The target is a bacterial protein containing an HNH nuclease domain. Its binding site combines a helical surface with neighbouring loops, and the binder is a 68-residue miniprotein with two helices.

Target sequence: MRRLLPAEHKRAFKLAAMRDCSRRCVYCGSPLEYARATLDHVHPLAKGGTHSPGNVVSACPPCNRLKADMLPAEFFLRHPWAGSNFILYARAVHRALKRQARRAVSLAYAGARAA

Starting binder: MSKEEIEEFIDDANKSLAFMESFLKQLDKQYKKNGKSKYKKARKQIKKHLKYVKEIKEILKELKKIIE

Here is the predicted structure of the unmutated complex.
């Protein structure tokens, strides 16, 4: 499934991803400015990942390059210095999915009442 | 959001949750193997986040019932 959106929605994904990650790189924890932050597909699109809230996180350019097309478990195991930072990644995914799920529930109830 | 859009979200979210669950279980397995006391705090965090995965799955089930 894909949600390929216009450039305006791409910016919205980046801002949301940064907010969900507390404006830090999910891998090293370093603070990020919007211009410097990169979007990373945690589960790469080439390996079946989707461009969706639960799969898009923010990272600094050096960590994004090190992660490349690795799966997260491989990355954290290969880079022990980042191993305990999985908490930042897991929290970002949890925040994104819970936010969108609650929004979808609210909209579904509104649609059901209108019918 | 249309019913179709909600169904797409549920599918994408379930894929992300399955991936997150697999990722957390794999890390826990390696932490258990490579250093029980060294990773005790990290393993507690893994259990906590596996609980969050379950909580989100329940919200998605509720959502699916609403749109049926």
């Amino acid at each position: 499934m894909r949600r390929l959106l216009p450039a305006e929605h791409k910016r919205a994904f980046k801002l949301a991803a940064m907010r969900d990650c507390s404006r830090r790189c999910v891998y090293c924890g370093s603070p990020l400015e919007y211009a410097r932050a990169t979007l990373d597909h945690v589960h790469p699109l080439a390996k079946g990942g989707t461009h969706s809230p639960g799969n898009v996180v923010s990272a600094c350019p050096p960590c994004n390059r090190l992660k490349a097309d690795m799966l997260p478990a491989e990355f954290f195991l290969r880079h022990p210095w980042a191993g305990s930072n999985f908490i930042l990644y897991a929290r970002a995914v949890h925040r994104a999915l819970k936010r969108q799920a609650r929004r979808a529930v609210s909209l579904a109830y509104a649609g059901a009442r209108a019918a | 959001m249309s019913k179709e859009e909600i169904e797409e979200f549920i599918d994408d979210a379930n894929k992300s949750l399955a991936f997150m669950e697999s990722f957390l279980k794999q890390l826990d397995k390696q932490y258990k193997k490579n250093g029980k006391s060294k990773y005790k705090k990290a393993r507690k965090q893994i259990k906590k986040h596996l609980k969050y995965v379950k909580e989100i799955k329940e919200i998605l089930k509720e959502l699916k019932k609403i749109i049926e």

Every structure and binding effect here is computed, and none is measured. Edits are always to the binder, and each mutant is built on and compared with the current lead, initially the starting design.

## Mutant 1

Does F19L+F23V+L24M raise, lower or preserve predicted binding? It preserves it, so the current lead stays.

In helix 1, L19 keeps only target H43, and V23 keeps target P72 and F76 but loses A73, F86 and Y89. Binder M24 and I46 both reach target I87, which may offset shrinking the two aromatics.

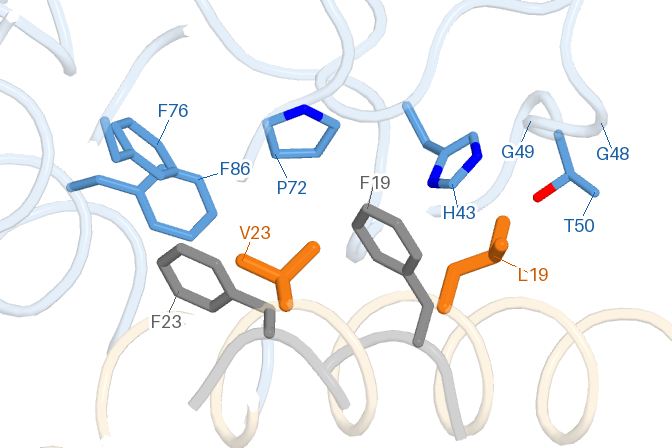
F23V and F19L near target H43, P72 and F76, with old side chains gray, new ones orange and target residues blue. The close-ups each come from a single predicted structure, whose polar contacts are dashed; some don't hold up in repeat predictions, and the text doesn't count them.

## Mutant 2

Is E5D+F9D predicted to strengthen or weaken binding? It is predicted to weaken it greatly.

Binder position 5 has no lasting contact either way. The F9 ring lies against target Q100, A101 and A104, and aspartate loses them all, probably being too short and charged for this largely nonpolar patch.

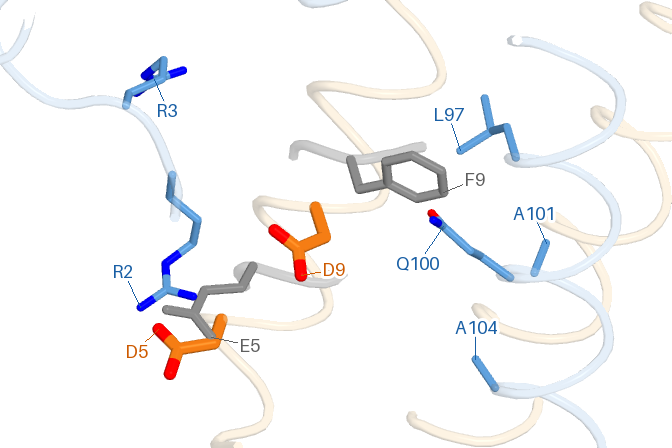
F9D and E5D with target Q100, A101 and A104.

## Mutant 3

What is the expected outcome of E8Q+I56E? Binding is likely much impaired.

Binder position 8 stays off the interface. In helix 2, I56 meets target H94, L97 and K98, whereas glutamate loses L97. The neighbouring lysine apparently cannot make up for a lost hydrophobic contact.

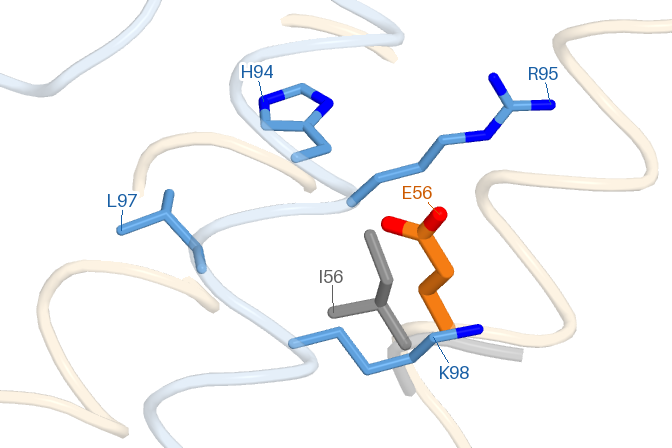
I56E with target H94, L97 and K98.

## Mutant 4

Does M20F+Q26H weaken the modelled interaction? No, it tightens, and this mutant becomes the current lead.

Binder M20 touches target Y89, A90 and V93. The phenylalanine gives up V93 but adds G54, F86 and H94, bridging loop and helix. Binder H26 only grazes target A73, which Q26 contacts more fully. The binder shifts, and its S16 gains a hydrogen bond to target H94. The broad ring is a plausible cause, though neither edit is tested alone.

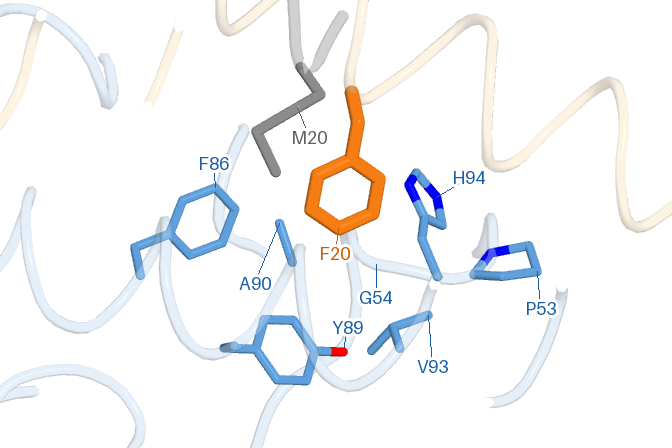
M20F among target G54, F86, Y89, A90 and H94.

## Mutant 5

Can F19W+E62R out-bind the current lead? No, it is predicted to fall short.

Binder F19 now rests on target G54 and N55. Tryptophan hydrogen-bonds to N55 and reaches V42, H43 and P72, but binder S16 loses its bond to target H94. Arginine also forfeits binder E62's hydrogen bond to target Y109. These losses may outweigh the larger ring's gains.

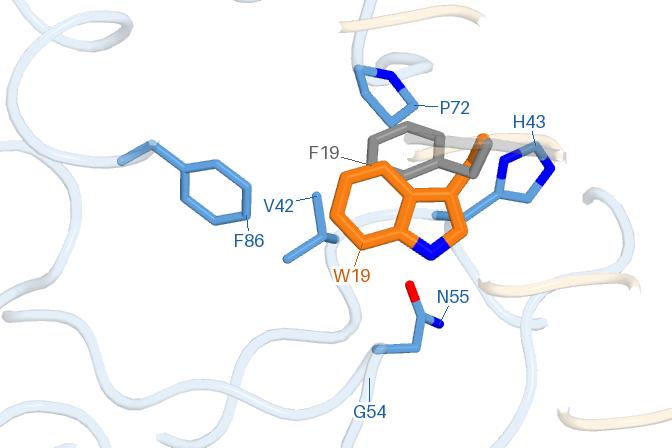
F19W near target V42, H43, N55 and P72, with the old binder laid onto the new pose.

## Mutant 6

How does L17V+K38Y+A42F change predicted binding? It lowers it.

Binder L17 lies against target H94 and L97, while the shorter valine just brushes L97. Binder Y38 loses lysine's faint contact with target P80, and F42 settles against target S84. That peripheral gain seemingly fails to replace the central packing.

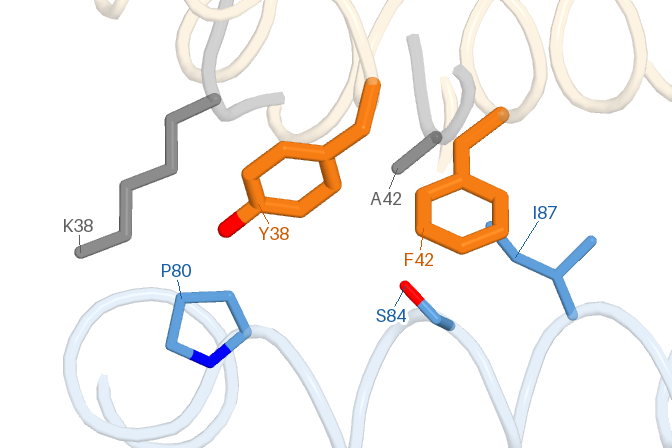
A42F and K38Y near target P80, S84 and I87.

## Mutant 7

Is F19A+I46Y+L63I predicted to strengthen or weaken binding? It is predicted to weaken it severely.

The binder cannot be placed reliably, so its new contacts are unknown. In the current lead, F19 meets the target loop, I46 meets target I87, and L63 meets target A104 and V105. Reshaping any of these hydrophobic contacts could be responsible.

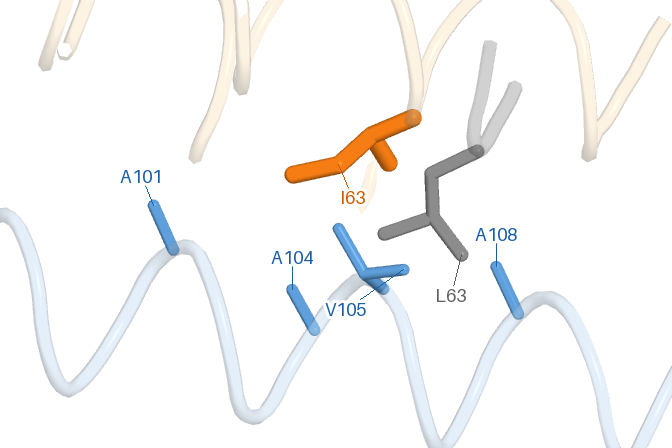
L63I near target A101, A104 and V105.

## Mutant 8

What outcome is expected from F9R+S16F? Binding is likely far poorer, and no dependable pose emerges.

Arginine puts a charge where binder F9 covers target L97, Q100 and A101. Phenylalanine removes the hydroxyl that bonds binder S16 to target H94 and may crowd that spot.

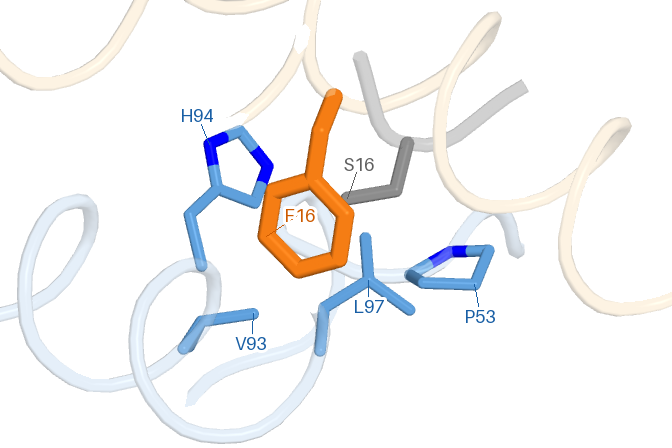
S16F near target P53, H94 and L97, laid onto the earlier design's pose.

## Mutant 9

Does Q45R+I56Y weaken the computed interaction? Yes, substantially.

Binder R45 keeps target I87 and adds a hydrogen bond to S84. Tyrosine at 56 trades target H94 for L97, and binder A13 loses L97. The ring may be too bulky for a place that suits isoleucine.

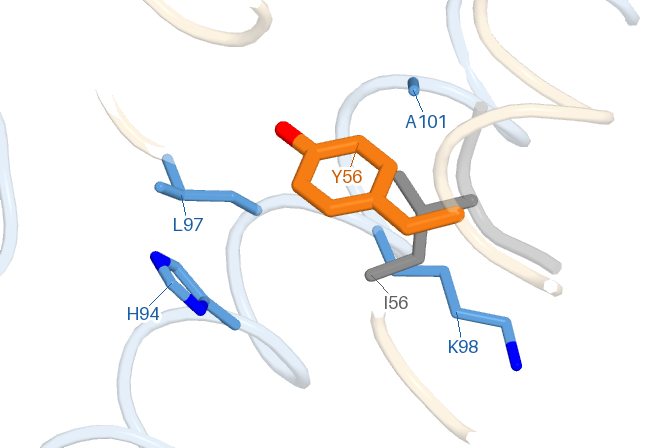
I56Y with target H94, L97 and K98.

## Mutant 10

Can F20M+Q45R+H49Q out-bind the current lead? No, the prediction puts it behind.

Back at binder position 20, methionine keeps target F86 and A90 but loses G54, Y89 and H94. Binder R45 retains target I87, and Q49 keeps histidine's hydrogen bond to target H94 while losing A90. The result supports a role for the F20 ring without isolating it.

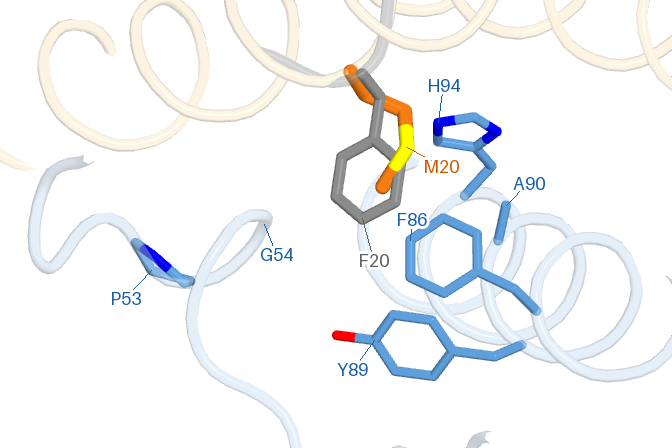
F20M near target G54, F86, A90 and H94.

## Mutant 11

What does H49L+V53D do to predicted binding? It roughly preserves it, and the current lead stays.

Leucine keeps binder H49's packing against target A90, R91 and H94, without the hydrogen bond. Binder position 53 only skims H94 either way. Binder S16 also loses its bond to H94, while E62 gains a salt bridge to target R102. The H94 bonds thus seem dispensable here, perhaps through compensation.

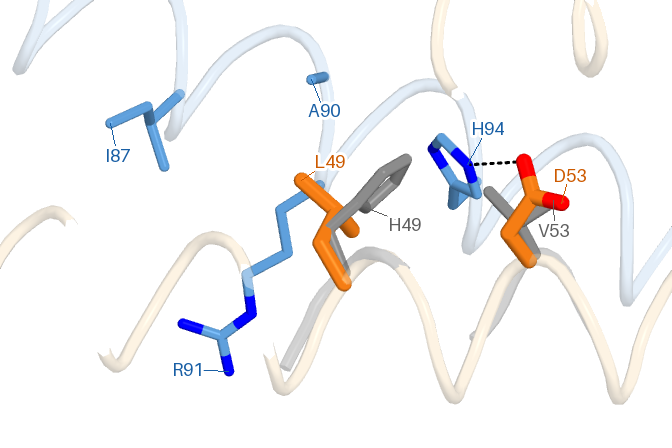
H49L and V53D near target A90, R91 and H94.

## Mutant 12

Is F9R+I66L predicted to strengthen or weaken binding? It is predicted to weaken it sharply, leaving the binder's placement uncertain.

Binder I66 ordinarily meets target V105, A108 and Y109. Still, every mutant with a charge replacing F9 fares badly, which points toward the missing ring.

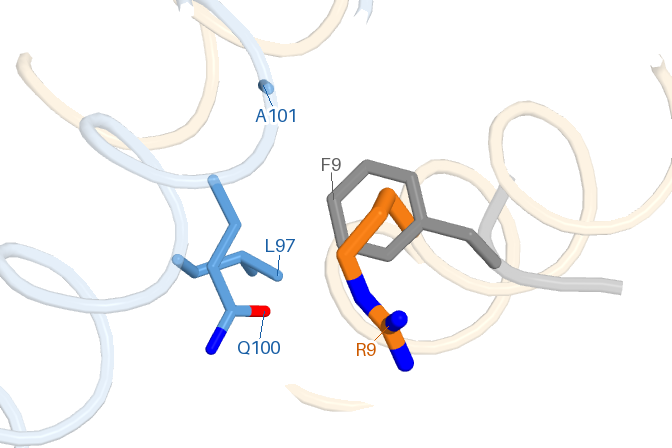
F9R near target L97, Q100 and A101, laid onto the earlier design's pose.

## Mutant 13

How is I56Y+I66L expected to fare? Binding is likely much impaired.

Binder L66 keeps isoleucine's partners, target V105, A108 and Y109. Tyrosine again trades target H94 for L97 as binder A13 loses L97. The repeated pattern implicates I56Y, although I66L is not cleared.

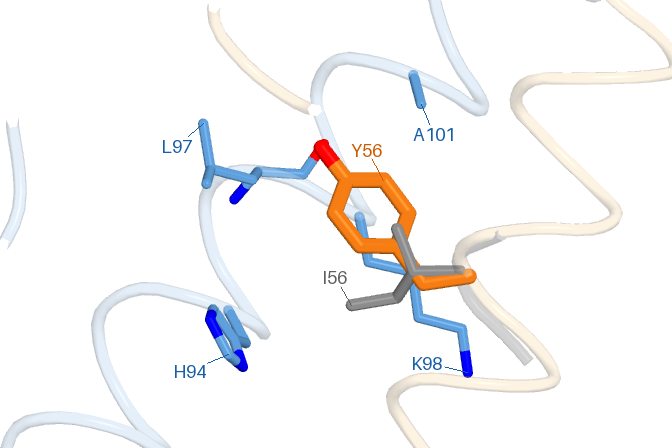
I56Y beside target H94, L97 and K98.

## Mutant 14

Does F19N+Y39F+E62V weaken the modelled interaction? Yes, considerably.

Binder N19 leaves target G54 and N55 to hydrogen-bond with H43. Without its hydroxyl, binder position 39 loses a bond to the target L77 backbone, along with its packing against L77 and P80. Valine cannot make binder E62's bond to target Y109. The binder shifts, and the cost may be shared.

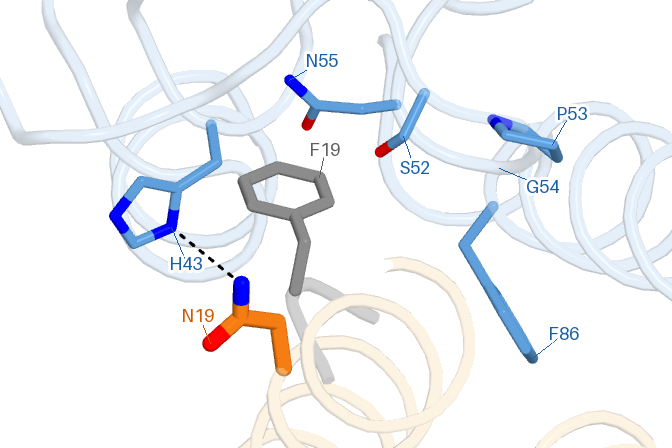
F19N near target H43, G54 and N55.

## Mutant 15

Can F19H+I59V out-bind the current lead? No, it is predicted to fall far short.

Binder H19 likewise swaps target G54 and N55 for H43. Binder I59 fits against target K98, A101 and R102, but valine only glances off V105. The pose moves, suggesting that a more polar ring, a shorter side chain or both loosen the fit.

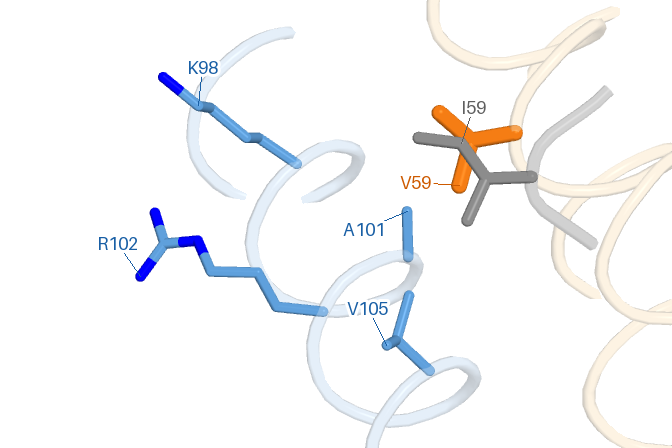
I59V near target K98, A101, R102 and V105.

## Mutant 16

Does E8D+D28K+Y52I raise, lower or preserve predicted binding? It raises it, and this mutant becomes the current lead.

Binder positions 8 and 28 have no lasting target contact before or after. Binder Y52 lies against target H94, R95 and K98, while the compact isoleucine sits against R91 and H94. Binder S16 gains a hydrogen bond to the target P53 backbone. Isoleucine may let the helices seat better, but the other edits could contribute indirectly.

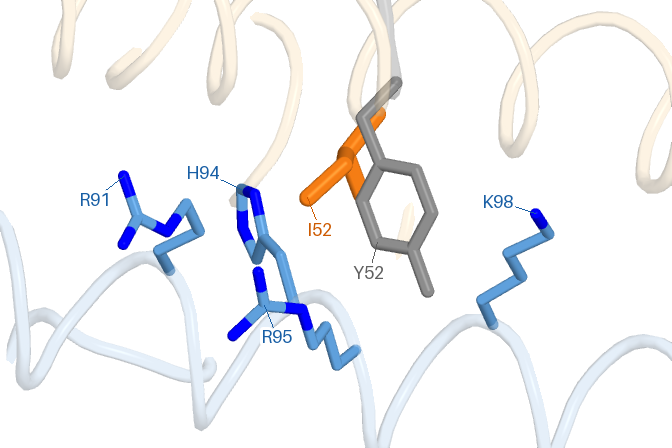
Y52I with target R91, H94, R95 and K98.

## What the target wants

Mutant 16 is the best design overall, carrying M20F+Q26H and E8D+D28K+Y52I. Its predicted binding far exceeds that of the start, and its interface is modelled confidently.

Final binder: MSKEEIEDFIDDANKSLAFFESFLKHLKKQYKKNGKSKYKKARKQIKKHLKIVKEIKEILKELKKIIE

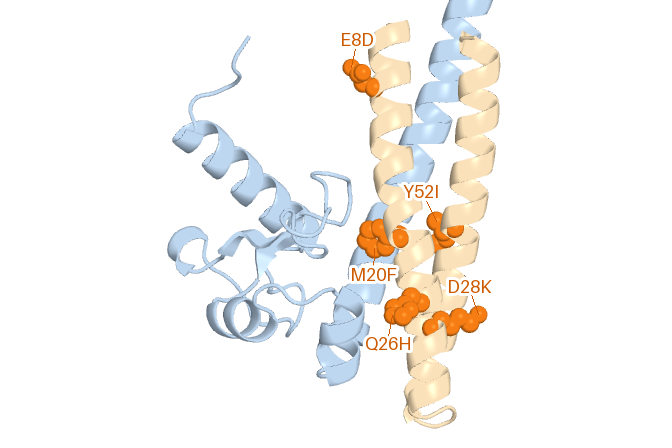
The final complex, target pale blue and binder pale orange, with side chains that differ from the start as orange spheres.

The predictions favor hydrophobic side chains along the target's helical face, though all evidence comes from combined edits. In binder helix 1, they favor phenylalanine at 9 over target L97, Q100 and A101, and at 20 between target G54, F86, A90 and H94. Position 19 suits phenylalanine, with leucine tolerated in the starting background. In helix 2, they favor isoleucine at 52, 56 and 59, following the target from R91 to R102, while L63 and I66 cover A104 to Y109.

Polar contacts complete the modelled interface: binder S16 bonds to target P53 and H94, Y31 to the target F76 backbone, and E55 and E62 pair with target K98 and R102. Position 49 appears to accept histidine or leucine.

The predictions disfavor charge at binder position 9, glutamate or tyrosine at 56, and small or polar residues at 19. More tentatively, they discourage shortening L17 or I59, enlarging S16 or F19, and replacing Y39 or E62.